# Substitutions in a nanobody against a calcineurin-like phosphoesterase

The target is a calcineurin-like phosphoesterase from the Terrabacteria group, possibly one domain of the protein. Its site consists mainly of helices, with neighbouring loops and one strand residue.

Target sequence: MIKILFIGDVVGRLGRETLAHFVPLLQAEHEFDLIIANGENTTHGRGLSKKHYNELTQLGVDVITLGNHFDDRPELQTYIEEVRNLVRPLNLIDNYPGEGSIVFTTKKGIKIRITNILGQAFMKEIITSPYANLKMLNTKSEKMIHIVDYHAEATAEKMTIAWEFDGEVSAVLGTHTHVQTRDARILPNGTAYISDVGMTGSYNGIIGADRERVIERTWFDKKVPFTYRDKDTEAQFSAVILEINKDTFKTEKITPLYYLWRKDE

Starting nanobody (VHH): EVQLVESGGGVVQPGGSLRLSCAASGFTIGDYLMYWYRQAAGIERELIASIYGGKIINYVDSVKGRFTISRDNSENTMYLQMNSLRAEDTGLYYCATNVNIRGLSQKVWGQGTLVTVSS

Modelled complex:
């Protein structure tokens, strides 16, 4: 059996500090073969700087996936070519550096593919077909354990991908909406699914952001940027644990994790 | 070359104290999540404490209240103060950290320092 921890959208400094608290404890309890985190909100809520990329790996994250904010930090174009464990969206319309799908080899020699895909419904980004890209990748690639971070807004779209690729990938894990859903399950042919893993970061924010700024933009016509709470002491940790058969590549168990933590306690 | 070297192990009576050191070279510990593990005879290594940023500190229940993890960035060294030692604390103590080597996260271990608690 292969055990994987997938951590939902890490948001800002509090999100990174929350990993420093939970990852050591969870690793001691579970002895994960692979720890994945969605890192696309790690740097001040938008994107992933090289500094914060290094911080996530130093916190014990083995592979980092991204999302629709992948290119908000221009330095990504350069440093992504210097690393082997960072996955930007696969289905881009241009030739962005780096890879949209990588293979990680565990200490036991087990190969795991990790793919990051952007959804299309209610998303502003111009992308190529999520379905076509995943289908082509699966057709031309060696069969192995395959984890898909499906970074998307629309729940129905996420479900269409999960059902269409049931038995062809090990998991379709939704990210982006920052709210963990209660629909974790194993589909009939062995693919794990959850509509959204949730976010790791401020518990008292609005989807991780300073609630006053979100309220001002939403209801009071203020043209202010979102800010991210670095003074907040209450955090949430959102993740899933996958237990996968290394011979069949099918997921046998998905366990959602949702923990609250007070930083100064 | 990234290296961790533990020291400070020895023989101590139950109820006694020891201070372990983990000297780091090839990187600066102030930016890293650092760990202490121990391994009793016939048992797999177990995490006992971790420290990040000088204030995010974890202990497992069996050592909480008796052990204190700390670091001194000016000496590039992490410490484990062990008080009220018990026979079950006997074992080989390792420090560890994660490093990024050419875009691959790898855990680096010291060679260990032996702690024996006996009457």
């Amino acid at each position: 059996m292969i055990k994987i921890l997938f951590i939902g959208d890490v948001v800002g400094r509090l999100g990174r500090e929350t990993l420093a608290h939970f990852v050591p404890l969870l690793q001691a309890e579970h002895e994960f073969d692979l720890i994945i985190a969605n890192g696309e909100n790690t740097t001040h809520g938008r994107g992933l700087s090289k500094k914060h990329y290094n911080e996530l790996t130093q916190l014990g994250v083995d592979v980092i996936t991204l999302g629709n904010h992948f290119d908000d930090r221009p330095e990504l174009q350069t440093y992504i070519e210097e690393v082997r464990n960072l996955v930007r969206p696969l289905n881009l319309i241009d030739n962005y550096p780096g890879e949209g799908s990588i293979v990680f080899t565990t200490k036991k020699g087990i190969k795991i593919r990790i793919t990051n895909i952007l959804g299309q419904a209610f998303m502003k980004e111009i992308i190529t077909s999520p379905y076509a890209n995943l289908k082509m990748l699966n057709t031309k690639s060696e069969k192995m354990i395959h984890i898909v971070d499906y970074h998307a807004e629309a729940t129905a779209e996420k479900m269409t991908i999960a059902w269409e690729f049931d038995g062809e990938v090990s998991a379709v894990l939704g990210t982006h909406t920052h709210v963990q859903t209660r629909d974790a399950r194993i589909l009939p042919n062995g693919t794990a699914y959850i509509s959204d893993v949730g976010m790791t970061g401020s518990y008292n924010g609005i989807i991780g952001a300073d609630r006053e700024r979100v309220i001002e933009r939403t209801w009071f016509d203020k043209k202010v940027p979102f800010t991210y709470r670095d003074k907040d002491t209450e955090a949430q940790f959102s993740a899933v644990i996958l237990e996968i058969n290394k011979d069949t590549f099918k997921t046998e168990k998905i366990t959602p994790l949702y923990y609250l933590w007070r930083k100064d306690e | 070359e990234v290296q961790l070297v533990e020291s400070g192990g020895g023989v101590v009576q139950p109820g006694g104290s020891l201070r372990l050191s983990c000297a780091a070279s090839g990187f600066t510990i102030g930016d890293y999540l650092m760990y202490w593990y121990r391994q009793a005879a016939g048992i797999e290594r177990e995490l006992i404490a971790s420290i990040y940023g000088g204030k995010i500190i974890n202990y497992v229940d069996s050592v909480k209240g008796r052990f204190t993890i700390s670091r001194d960035n000016s000496e590039n060294t992490m410490y484990l103060q062990m008080n009220s030692l018990r026979a079950e604390d006997t074992g080989l103590y390792y420090c560890a950290t994660n490093v990024n080597i050419r875009g691959l996260s790898q855990k680096v271990w010291g060679q260990g320092t032996l702690v024996t608690v006996s009457s």

All structures and binding effects here are computed, not measured. Numbering runs sequentially along each chain and follows no antibody scheme. Each trial alters the current lead, initially the starting nanobody, and is compared with it.

## L33→M and N58→G

In the binder, L33 of CDR1 rests against target P24 and L59, while N58 of CDR2 hydrogen-bonds to target A20 and H21 and touches L25. Hypothetically, would L33→M with N58→G make binding worse or better?

Far worse, by prediction. No reliable bound arrangement emerges, and either substitution could be responsible.

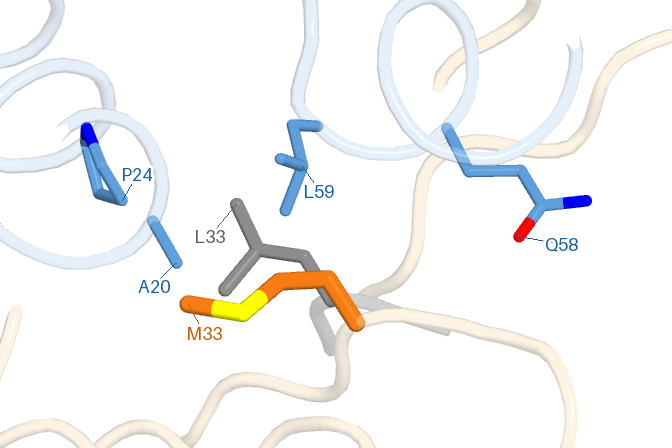
Binder L33→M near target A20, P24, Q58 and L59, with the old side chain gray, the new one orange and target residues blue. Throughout, dashed lines are the polar contacts of just the one model drawn; the text follows the consensus of the predictions, so the two can differ.

## G103→L

Binder G103, in CDR3, grazes target Y53 and residues E82 to N85. Weaker or stronger: the binder with G103→L?

Much weaker in the model, which cannot place it with confidence. This position probably lacks room for leucine or needs glycine's backbone freedom.

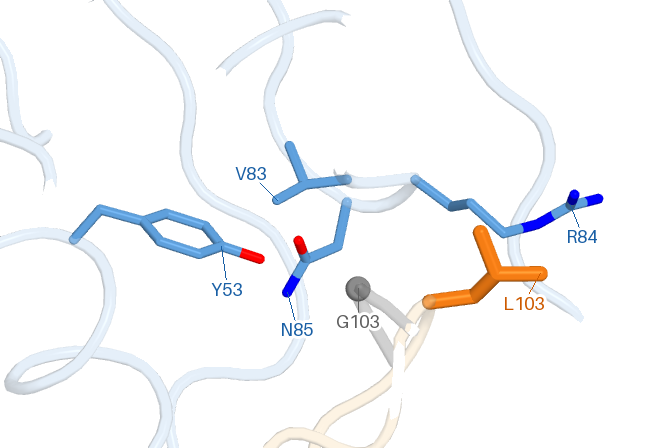
G103→L overlaid on the current lead's pose, beside target Y53, V83, R84 and N85.

## I56→V and N58→D

In CDR2, I56 lies against target E17, A20, H21 and W261, and binder N58 contacts target A20, H21 and L25. Would you expect I56→V with N58→D to help engagement?

No, it should hinder it. V56 makes no steady contact, and D58 keeps only target H21. The binder shifts, gaining a hydrogen bond from Y52 to target R16 but losing packing on target P24 and A28. The new charge may be unwelcome beside this partly nonpolar surface, though its effect is not isolated.

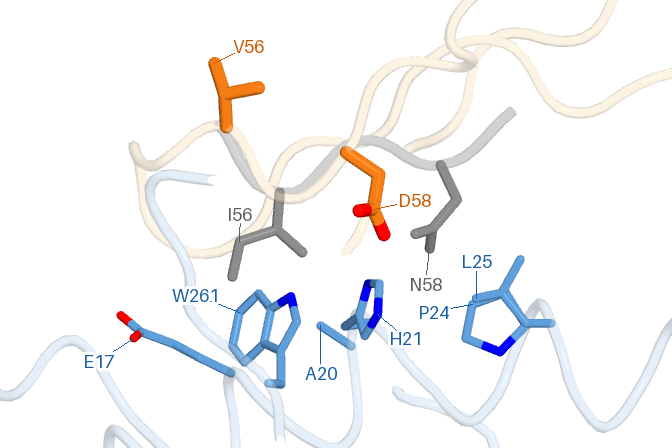
I56→V and N58→D among target E17, A20, H21, L25 and W261.

## Y32→T and N58→H

Y32, in CDR1, leans on target Q58, while binder N58 hydrogen-bonds to target A20 and H21. After Y32→T and N58→H, does binding go down?

Yes, predicted binding falls sharply, leaving no trustworthy pose. Histidine's ring may fit poorly against the helix, but the two effects cannot be separated.

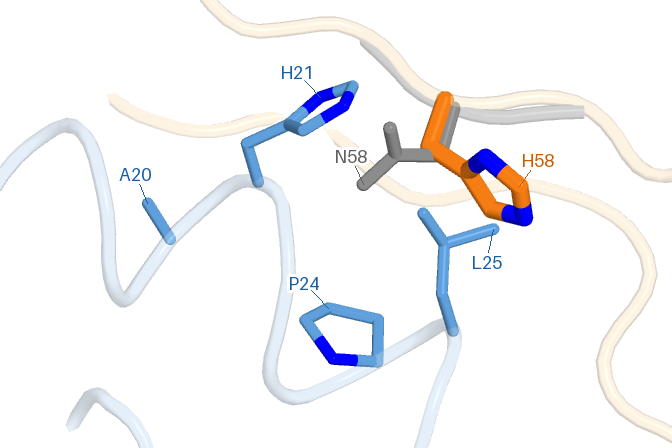
N58→H beside target A20, H21, P24 and L25.

## D31→L and G103→R

D31, in CDR1, only brushes target Q58, as binder G103 does target Y53 and E82 to N85. Would D31→L with G103→R make binding worse or better?

Much worse, according to the model, and no dependable complex forms. Arginine plausibly meets the same difficulty as leucine at 103, although D31→L may contribute.

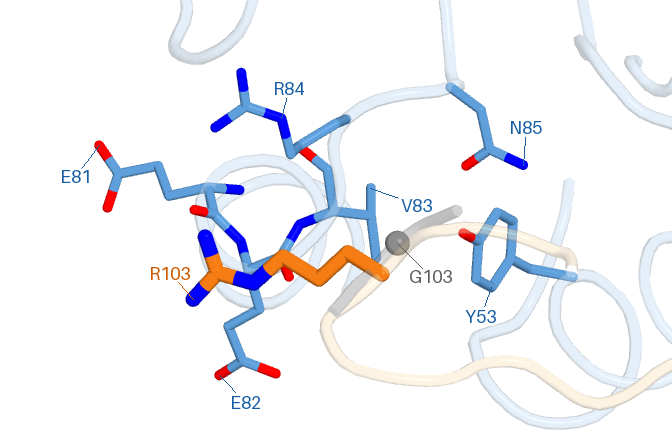
G103→R overlaid on the current lead's pose, near target Y53 and E81 to N85.

## K55→D

K55, in CDR2, has no lasting contact with the target. Weaker or stronger: the binder with K55→D?

Stronger, by prediction, so this becomes the current lead. D55 just reaches target K263. So faint a contact explains little, but replacing a positive charge with a negative one near a lysine probably improves the electrostatics.

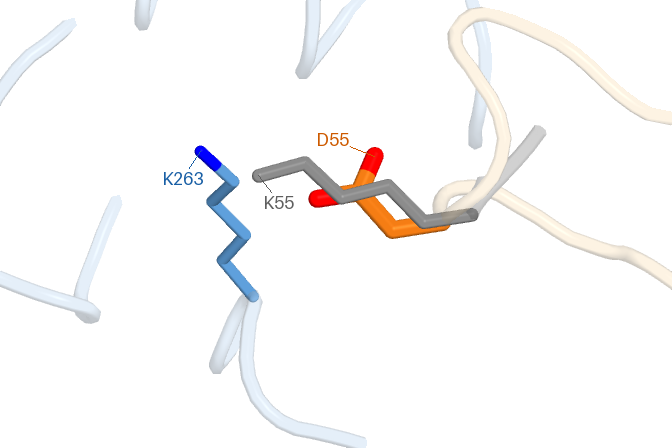
K55→D near target K263.

## Y32→F and L33→F

In CDR1, Y32 now hydrogen-bonds to target Q58 as well as touching it, and binder L33 meets target P24 and L59. Would you expect Y32→F with L33→F to help engagement?

No, it should hinder it greatly, and the binder's placement becomes uncertain. A ring at 33 may crowd a space that suits leucine, though the hydroxyl at 32 is removed too.

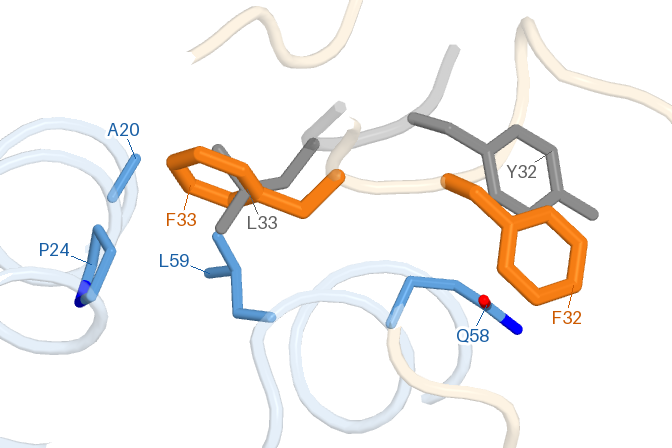
Y32→F and L33→F with target A20, P24, Q58 and L59.

## G103→K and S105→H

In CDR3, the G103 backbone hydrogen-bonds to target N85, and binder S105 to the backbone of target T57. After G103→K and S105→H, does binding go down?

Yes, steeply in the prediction, with no convincing pose. Both side chains grow, and the result fits the idea that 103 needs glycine, without clearing histidine.

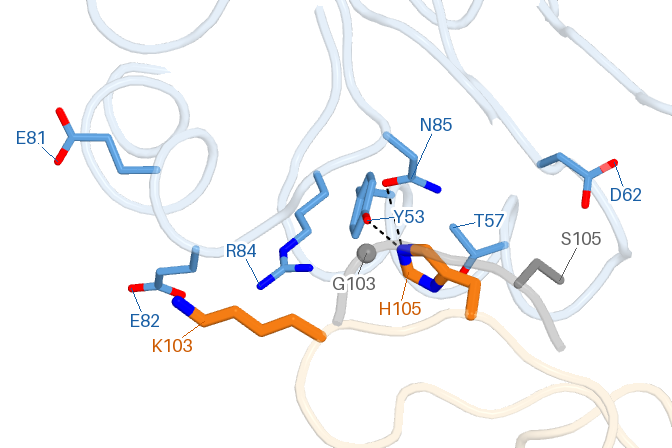
G103→K and S105→H near target Y53, T57, D62, R84 and N85.

## Y52→F and G103→A

Y52, in CDR2, contacts target A20 and L59 and hydrogen-bonds to E55, while binder G103 bonds to target N85. Hypothetically, would Y52→F with G103→A make binding worse or better?

Far worse, as computed, and the model settles on no pose. Phenylalanine lacks the hydroxyl for target E55, and even a methyl group may disturb the loop at 103. Either could account for the loss.

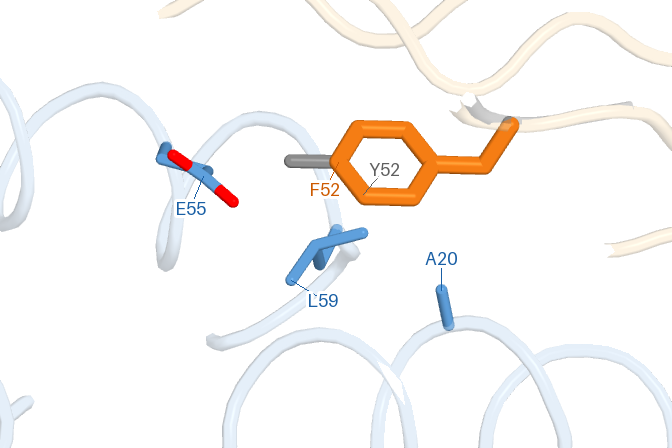
Y52→F beside target A20, E55 and L59.

## N100→D and S105→V

In CDR3, N100 hydrogen-bonds to target Y53, and binder S105 touches target T57 and bonds to its backbone. Weaker or stronger: the binder with N100→D and S105→V?

Much stronger, by prediction, and both join the current lead. D100 touches and hydrogen-bonds to target Y53 and T57. V105 gives up serine's bond but stays against T57, and binder R102 gains a backbone-to-backbone bond with target R84. A carboxylate likely suits the two hydroxyls, while valine offers nonpolar surface, but the credit cannot be divided.

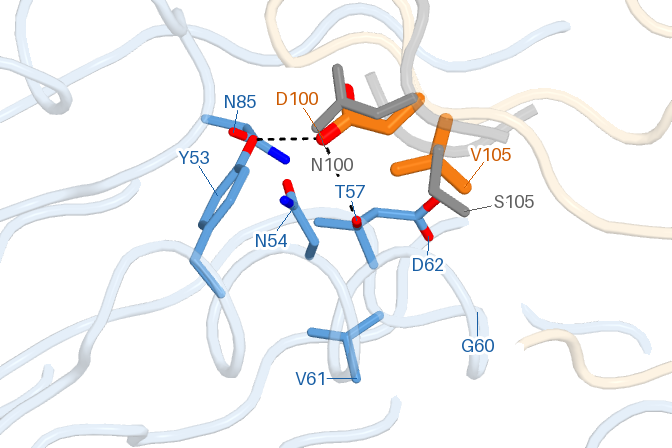
N100→D and S105→V among target Y53, T57, D62 and N85.

## Y35→N and Y52→M

Y35, in CDR1, sits against target P24, and binder Y52 engages target A20, E55 and L59. Would you expect Y35→N with Y52→M to help engagement?

No, it should hinder it severely, and no credible complex remains. Methionine cannot reproduce tyrosine's bond to target E55, a plausible cause, though polar asparagine at 35 may also cost something.

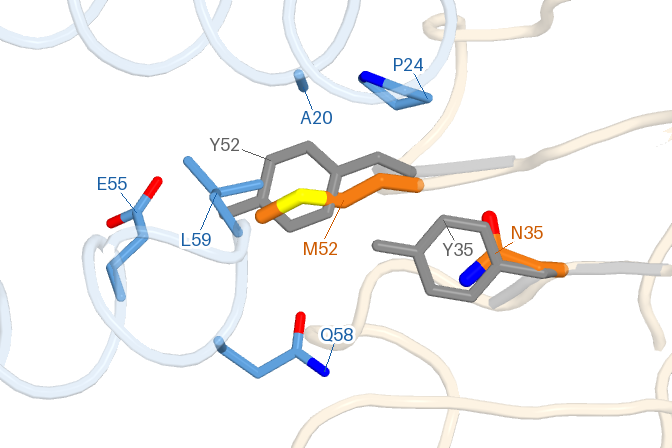
Y35→N and Y52→M overlaid on the current lead's pose, with target A20, P24, E55 and L59.

## N98→F and D100→E

In CDR3, N98 touches and hydrogen-bonds to target Q58, while binder D100 bridges target Y53 and T57. After N98→F and D100→E, does binding go down?

Yes, modelled binding drops a long way, and the pose is unresolved. A bulky ring, a longer acid or both probably upset closely spaced hydrogen bonds.

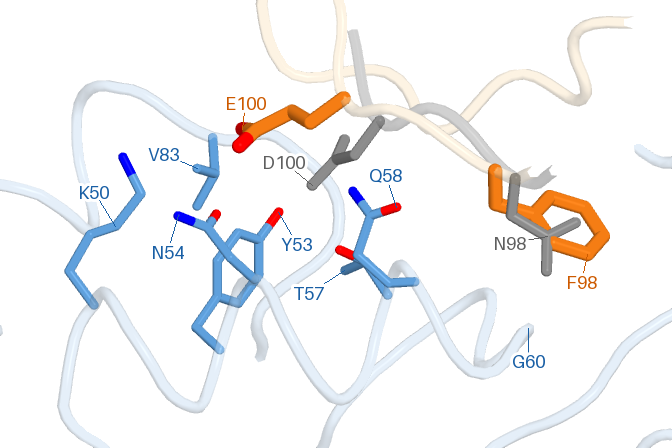
N98→F and D100→E near target Y53, N54, T57 and Q58.

## Y32→G and Y35→M

The CDR1 tyrosines Y32 and Y35 rest on target Q58 and P24, respectively. Would Y32→G with Y35→M make binding worse or better?

Better, in the prediction, and both enter the current lead. G32 hardly reaches target Q58, and M35 has no persistent contact. Binder I56 and V105 gain packing on target K263 and D62, while binder S50 and Y52 lose packing on target P24 and E55. These exchanges do not clearly explain the gain, but neither replaced ring appears essential.

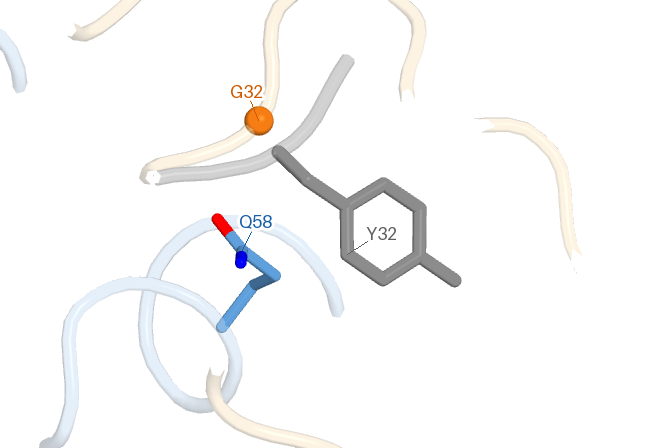
Y32→G beside target Q58.

## D55→N and V105→G

D55, in CDR2, now forms a salt bridge with target K263, though it also lies near like-charged E17. Binder V105, in CDR3, touches target T57 and D62. Weaker or stronger: the binder with D55→N and V105→G?

Weaker, as modelled. N55 and G105 only skim target K263 and T57, and binder D100 loses its hydrogen bonds to target Y53 and T57. The lost charge pairing and a loosened CDR3 could each matter, despite new contacts with target P24 and R84.

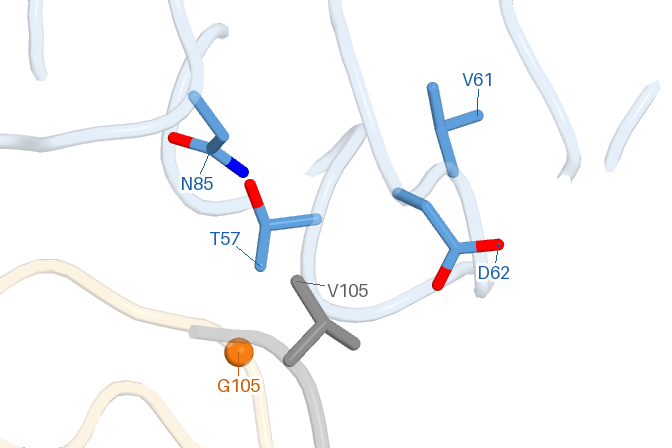
V105→G near target T57, V61, D62 and N85.

## I56→V and N58→L

In CDR2, I56 touches target E17, A20, H21, W261 and K263, while binder N58 hydrogen-bonds to target H21 and meets L25. Would you expect I56→V with N58→L to help engagement?

No, predicted engagement seems about the same, and the current lead stays. V56 retains target E17 and W261, and binder L58 retains target L25. The bonds to H21 thus look dispensable here. This hints that aspartate drove the loss in the earlier I56→V pairing, although the surrounding sequence differs.

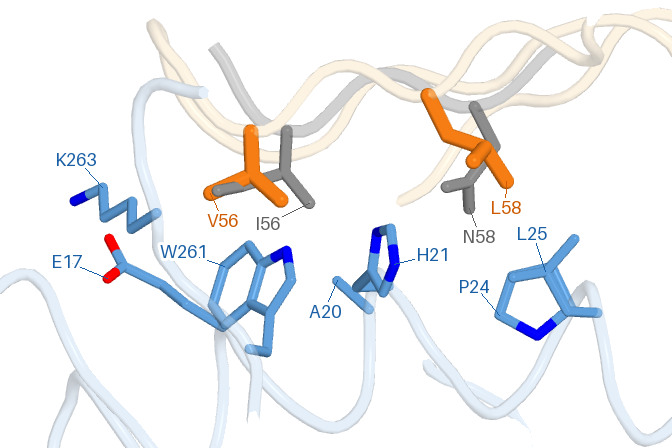
I56→V and N58→L among target E17, H21, L25, W261 and K263.

## L33→F and T97→S

L33, in CDR1, lies against target P24 and L59. Its backbone hydrogen-bonds to target Q58, as does T97 of CDR3. After L33→F and T97→S, does binding go down?

Yes, it is predicted to fall heavily, with no secure placement. Both trials with phenylalanine at 33 fare badly, suggesting crowding, though neither isolates it.

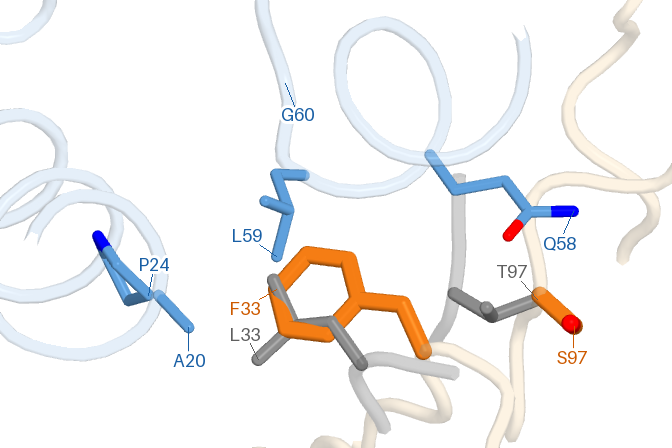
L33→F and T97→S with target P24, Q58, L59 and G60.

## The resulting design and what the target wants

The best design overall carries Y32→G, Y35→M, K55→D, N100→D and S105→V. It is predicted to bind far better than the start, with a confidently modelled interface.

Final sequence: EVQLVESGGGVVQPGGSLRLSCAASGFTIGDGLMMWYRQAAGIERELIASIYGGDIINYVDSVKGRFTISRDNSENTMYLQMNSLRAEDTGLYYCATNVDIRGLVQKVWGQGTLVTVSS

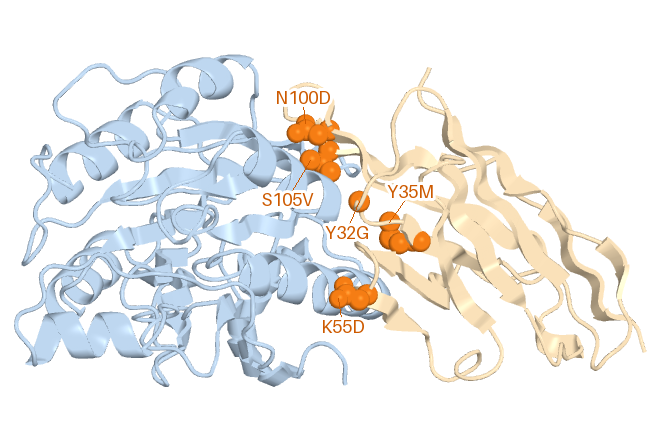
The whole final complex, with the target pale blue, the binder pale orange and side chains that differ from the start as orange spheres.

In CDR3, the predictions favor a short acid at 100 for target Y53 and T57, together with valine at 105 against target T57 and D62. They also favor keeping glycine at 103 beside target N85, and small polar residues at 97 and 98 for target Q58.

Elsewhere they favor leucine at 33 for target P24 and L59, tyrosine at 52 for target E55, and aspartate at 55 near target K263. Binder positions 56 and 58 accept isoleucine with asparagine or valine with leucine, while 32 and 35 do better as glycine and methionine than as two tyrosines.

The clearest thing to avoid is replacing binder G103, where leucine alone causes a large predicted loss. Paired substitutions also argue, less directly, against phenylalanine or methionine at 33 or 52, glycine, aspartate or histidine at 58, and added bulk at 98 and 100.